# Mutating a minibinder against phage T3 gene 1.2 protein

The starting design is a 67-residue minibinder, and its target is the gene 1.2 protein of Enterobacteria phage T3.

Target sequence: MMMGRIYSGNLNDYKDAVARLQEDHDVTVKMESFSYENPAKMCRSCGEVLSVFTRSGHLVASRTFEHSDSDVQINAQTAWLRKVHSELKHWK

Starting design: SLSPGEVAYPFIAVLDGRVVRVILKSKEPFKTDAELARRADEIARAIAKKNGADEPLVFFDEPPFPQ

Backbone model:
């Protein structure tokens, strides 16, 4: 059993940001894990990519988030999702 | 134009409300969306730093999107 990361309790805000983006702009948000050797840190760098796709599978937007404190990461992901939502609204 | 085998990935970096259009050229297609995203993020952040901007947004297309 892997130790879970500590959350600040804003997982619901994250889920809401995903749902609003998907619903309001008819897109799908996907998350993909990555890992690679990072010589500058003398360790592996791990993280997630959040990507936004159209229904036809066309990539619209993406951003990488390296693993960090769980509060920091989930809040950064939520903030990014909200910014993407706002920017796509501007394009309409 | 592109060299033989070279692939272009146009994307948009939004910097404090400004739009910068970028063409990422690669000697071969990226194998995953995650790899493309990491490379686009690196470029967008470098552009933002150069312009004194904070965290850029990266978009790969503008509406209307292909159906």
């Amino acid at each position: 059993m892997m130790m879970g990361r500590i959350y600040s309790g804003n997982l619901n805000d994250y889920k809401d940001a995903v749902a609003r983006l998907q619903e309001d702009h008819d897109v799908t948000v996907k998350m993909e894990s990555f890992s690679y050797e990072n010589p500058a840190k003398m360790c592996r760098s791990c993280g997630e990519v959040l990507s936004v796709f159209t229904r036809s599978g066309h990539l619209v937007a993406s951003r990488t988030f390296e693993h960090s404190d769980s509060d920091v990461q989930i809040n950064a992901q939520t903030a990014w999702l909200r910014k993407v939502h706002s920017e796509l609204k501007h394009w309409k | 134009s592109l060299s033989p085998g070279e692939v272009a990935y146009p994307f948009i970096a939004v910097l404090d409300g400004r739009v910068v259009r970028v063409i990422l050229k690669s000697k071969e297609p990226f194998k995953t969306d995650a790899e493309l995203a990491r490379r686009a993020d690196e470029i967008a952040r470098a552009i933002a730093k150069k312009n004194g901007a904070d965290e850029p947004l990266v978009f790969f297309d503008e509406p209307p999107f292909p159906q």

All structures and binding effects described here are computed, not measured.

The binder's third strand pairs with a target strand, making backbone hydrogen bonds to target Val60 and Ser62. From there, binder Phe59 reaches between that strand and a target helix. The binder's first helix lies across the target's sheet, from Phe53 to Tyr36 and Thr64, and its tail rests near target His58 and Trp91.

## E28K and D41E

Binder Glu28 lies in a loop without lasting target contact, while Asp41, in the first helix, touches target Arg63 and hydrogen-bonds to Thr64. By the model's reckoning, the double mutant is a stronger binder than the starting design, and both mutations are kept.

Lys28 also stays free. Glu41 retains the hydrogen bonds and adds packing against target Thr64, while binder Ile12 meets target Trp91. Glutamate's longer reach may help, but this pair cannot apportion the credit.

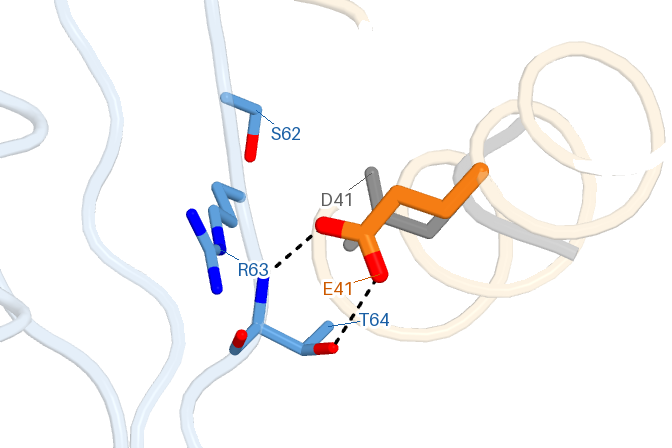
D41E beside target Ser62, Arg63 and Thr64, with the old side chain gray, the new one orange and target residues blue. Each close-up shows one of several predicted models, with close polar atoms joined by dashes; a bond that most other predictions lack is treated as absent in the text.

## D33I

Binder Asp33, in the first helix, now only grazes target Phe53 and Leu59. Consider D33I, which tends to improve predicted binding. It is carried forward.

Ile33 settles against target Phe53. A nonpolar side chain probably suits this aromatic surface better than a carboxylate, which is costly to pull out of water.

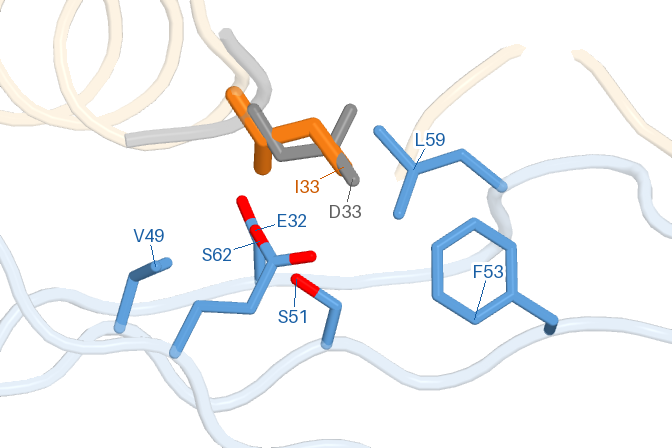
D33I among target Val49, Phe53 and Leu59.

## I33E

This mutation replaces the isoleucine resting on target Phe53 with glutamate. The mutant is predicted to bind far more loosely than the best design so far, so Ile33 stays.

Glu33 still reaches target Phe53, but brings its negative charge close to target Glu32. Repulsion and a poorer match to the ring are the likely costs.

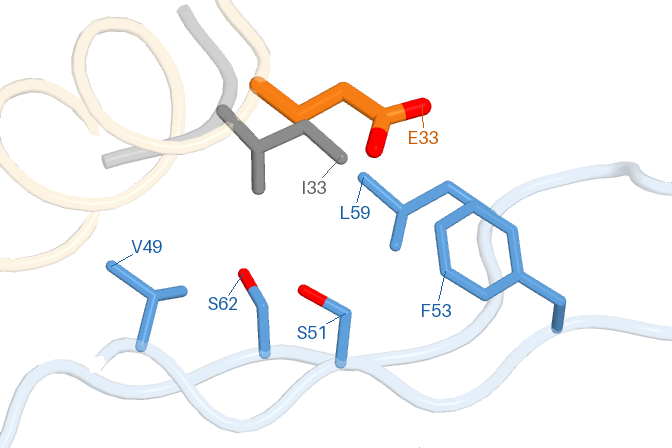
I33E near target Ser51, Phe53 and Leu59.

## V19T and P63S

Neither binder Val19, in the second strand, nor Pro63, in the tail, holds a steady target contact at this stage. The modelled complex with both mutations is likely slightly tighter, making this the best design so far.

Thr19 just brushes target Glu87, and binder Ser63 finds no regular partner. The contacts do not explain the small gain.

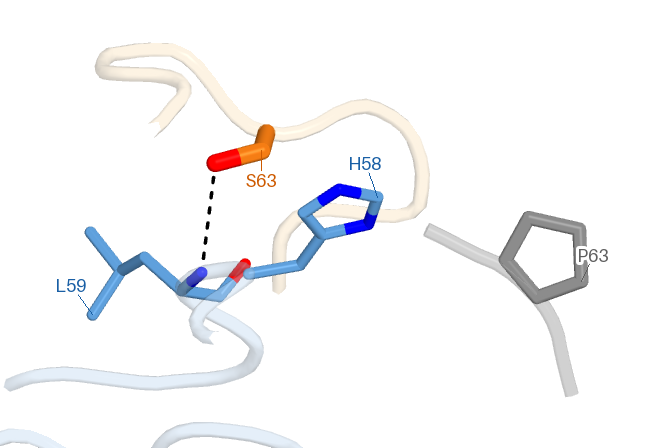
P63S near target His58 and Leu59, with the old binder laid onto the new pose.

## I33H and A34L

Binder Ile33 lies against target Phe53, and its neighbor Ala34 against target Phe34 and Val49. The prediction for mutating both is a probable large impairment, and neither mutation is kept.

His33 touches target Phe53 and Leu59, while Leu34 keeps target Phe34 but loses Val49. Histidine's polarity or leucine's bulk may unsettle the helix.

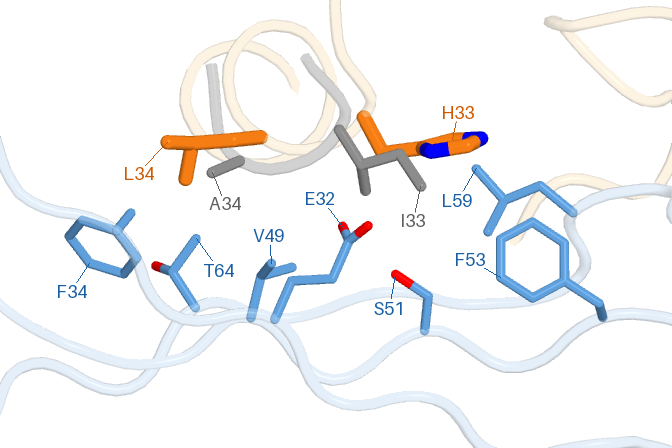
I33H and A34L facing target Phe34, Val49, Phe53 and Leu59.

## E41S

Binder Glu41 rests against target Arg63 and Thr64, hydrogen-bonding to the latter's backbone and side chain. The model makes E41S a weaker binder than the best design so far, so it is dropped.

Ser41 maintains none of these contacts, presumably because it is too short to bridge the gap.

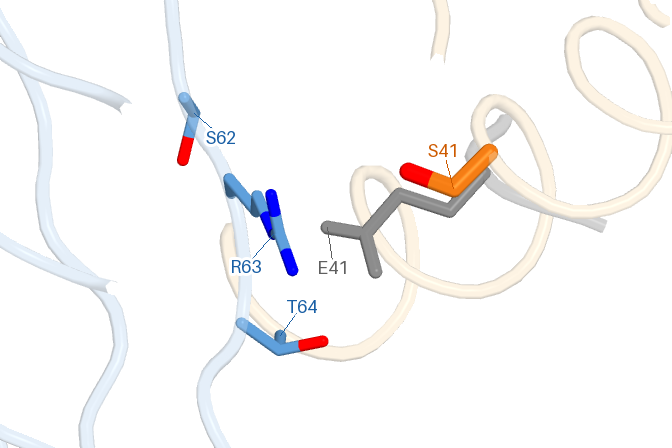
E41S opposite target Ser62, Arg63 and Thr64.

## R38W and F60Y

Binder Arg38, in the first helix, meets target Tyr36 and Thr64. Binder Phe60, in the pairing strand, covers target Leu59, Val60 and Ala61. Together, the mutations tend to leave predicted binding alone and are not adopted.

Trp38 hydrogen-bonds to target Tyr36 but leaves Thr64, and Tyr60 adds a hydrogen bond to target Ser62. Such bonds may merely replace ones made with water.

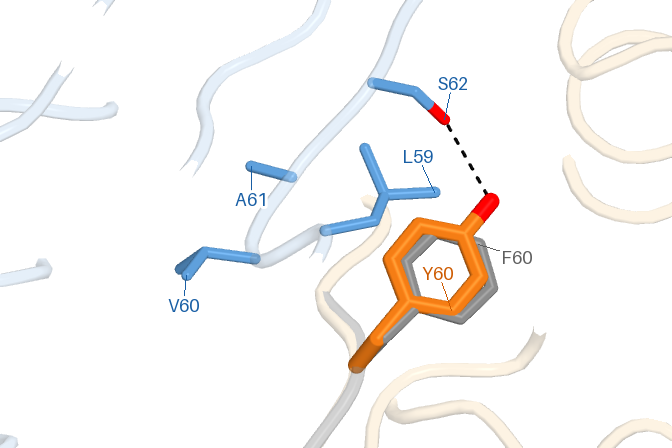
F60Y alongside target Leu59, Val60, Ala61 and Ser62.

## R38T and V58H

Binder Arg38 leans on target Tyr36 and Thr64, while Val58, in the pairing strand, skims target Val60 to Ser62. This mutant is expected to bind much more loosely than the best design so far and is discarded.

Thr38 scarcely reaches arginine's partners. His58 hydrogen-bonds to the backbone of target Ser62, but binder Phe59 loses target Val60. Lost helix packing or a disturbed strand could be responsible.

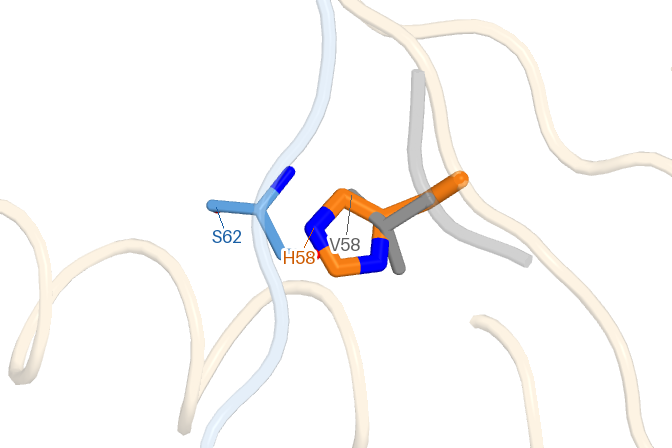
V58H next to target Ser62.

## V58R and Q67H

Binder Val58 lightly contacts the target strand, and the terminal Gln67 has no fixed partner. The computed complex with these mutations is likely far looser than with the best design so far, and both are rejected.

The mutant cannot be placed reliably, so its contacts are unknown. Both large replacements at position 58 accompany steep losses, hinting at crowding, though neither is tested alone.

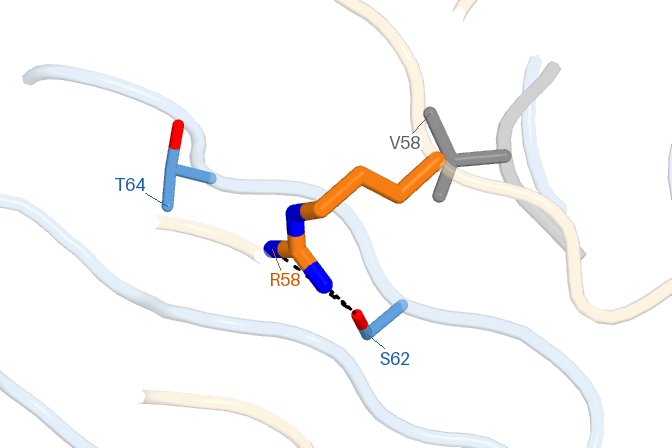
V58R near target Ser62 and Thr64.

## F59L

Binder Phe59 nestles among target Val60, Ala61, Val84, Glu87, Leu88 and Trp91. The forecast for F59L is a probable wash, and phenylalanine remains.

Leu59 keeps only target Ala61, Glu87 and Trp91. Binder Leu57, however, gains target Trp80 and Val84, which may compensate.

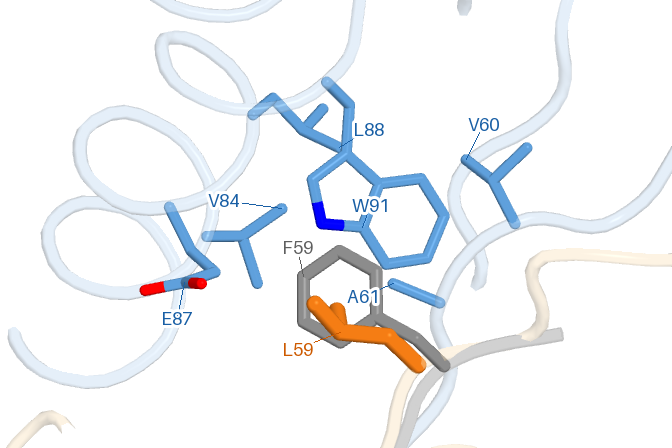
F59L amid target Val60, Val84, Leu88 and Trp91.

## R38V and S63H

Binder Arg38 spans target Tyr36 and Thr64, whereas binder Ser63 is unengaged. By the model's estimate, this mutant is a weaker binder than the best design so far, and it is set aside.

His63 hydrogen-bonds to target Thr54 and touches His58, but binder Val38 makes only glancing contact. As with threonine, shortening position 38 is a plausible but unproven cause.

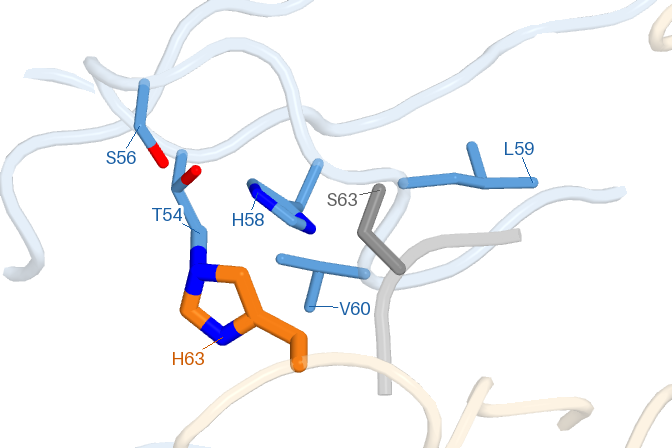
S63H near target Thr54 and His58, with the old binder superimposed on the new pose.

## A34E and L57I

Binder Ala34 sits on target Phe34 and Val49, and Leu57, in the third strand, on target Lys83 and Glu87. This pair tends to leave modelled binding unchanged and is not retained.

Glu34 preserves alanine's contacts, while Ile57 keeps only target Lys83. Position 34 apparently has room for a longer, flexible side chain.

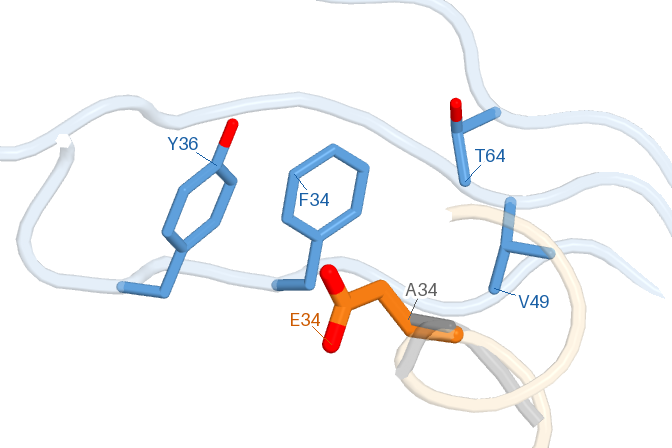
A34E among target Phe34, Tyr36, Val49 and Thr64.

## F59L and Q67N

Binder Phe59 bridges the target's strand and helix, while binder Gln67 holds no lasting contact. The double mutant is predicted to bind much like the best design so far, which stays in place.

Leu59 again covers less of the target. Asn67 hydrogen-bonds to target His58, but a bond from a mobile chain end may be worth little.

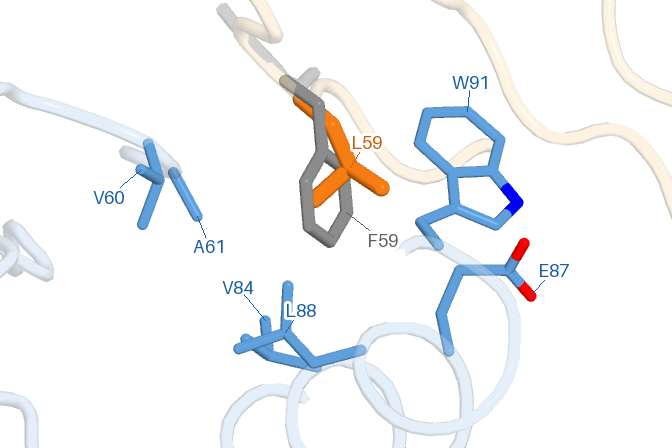
F59L facing target Ala61, Glu87 and Trp91.

## E41Q and L57V

Binder Glu41 hydrogen-bonds to target Thr64, and binder Leu57 touches target Lys83 and Glu87. The modelled complex is likely no different in strength with these mutations, and neither is kept.

Gln41 retains target Arg63 and the bond to the Thr64 backbone, while Val57 holds only target Lys83. At position 41, reaching the target backbone may matter more than charge.

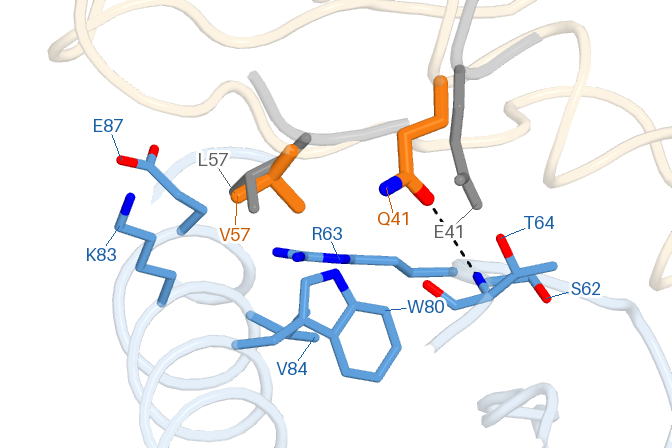
E41Q and L57V with target Arg63, Thr64, Lys83 and Glu87.

## V14Q and E41D

Binder Val14, in the first strand, contacts target Glu87, and binder Glu41 engages target Arg63 and Thor64. The computed verdict is a probable wash, so the design is unchanged.

Gln14 still meets target Glu87, and Asp41 preserves the hydrogen bonds to target Thr64. Aspartate seems adequate here, which cautions against crediting the earlier gain to D41E alone.

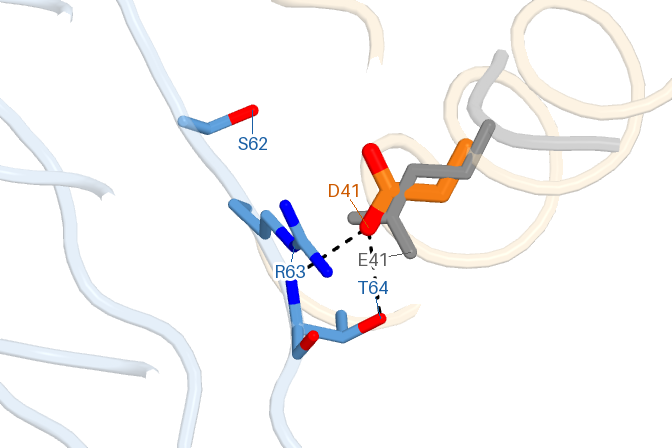
E41D beside target Ser62, Arg63 and Thr64.

## V14I

This mutation adds one carbon to the valine beside target Glu87. In the model, V14I is a weaker binder than the best design so far, so valine stays.

Ile14 keeps that contact, but binder Phe60 loses its packing against target Val60. The extra bulk may shift the binder, although the local contacts offer no clear explanation.

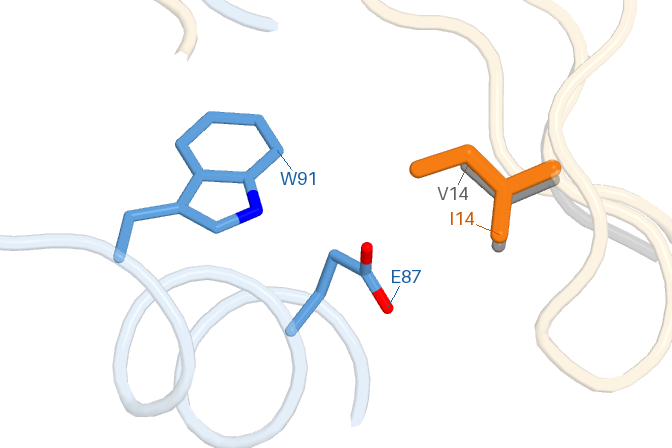
V14I near target Glu87 and Trp91.

## The resulting design

The best design overall carries V19T, E28K, D33I, D41E and P63S. It is predicted to bind far better than the start, with a confidently modelled interface.

Final design: SLSPGEVAYPFIAVLDGRTVRVILKSKKPFKTIAELARRAEEIARAIAKKNGADEPLVFFDESPFPQ

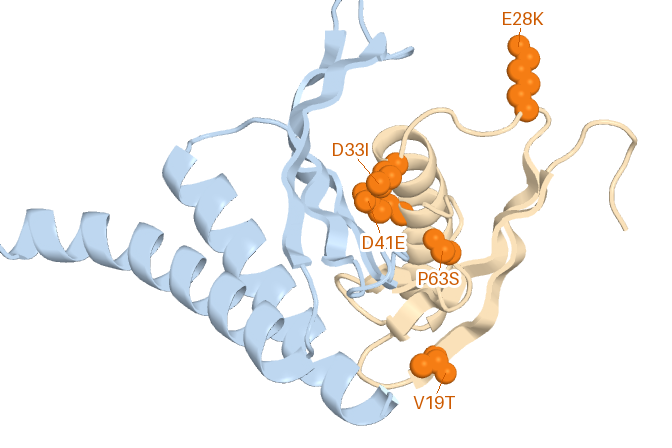
The whole final complex, with the target pale blue, the binder pale orange and side chains that differ from the start as orange spheres.

## What this target wants

The predictions favor a binder strand paired with the target's sheet, with binder Phe60 bonded to the backbone of target Val60 and a hydrophobic residue at 59, phenylalanine or leucine, facing target Trp91. On the binder's helix, they favor nonpolar isoleucine at 33 against target Phe53, and a side chain at 41 that can hydrogen-bond to the backbone of target Thr64, such as glutamate, aspartate or glutamine. Less certainly, binder position 38 needs enough length to reach target Tyr36.

They disfavor an acid at binder position 33, serine at 41 and isoleucine at 14. Paired mutations also warn against histidine or arginine at 58, and against His33 with Leu34. Extra hydrogen bonds from the tail bring no net predicted benefit in the mutants that form them.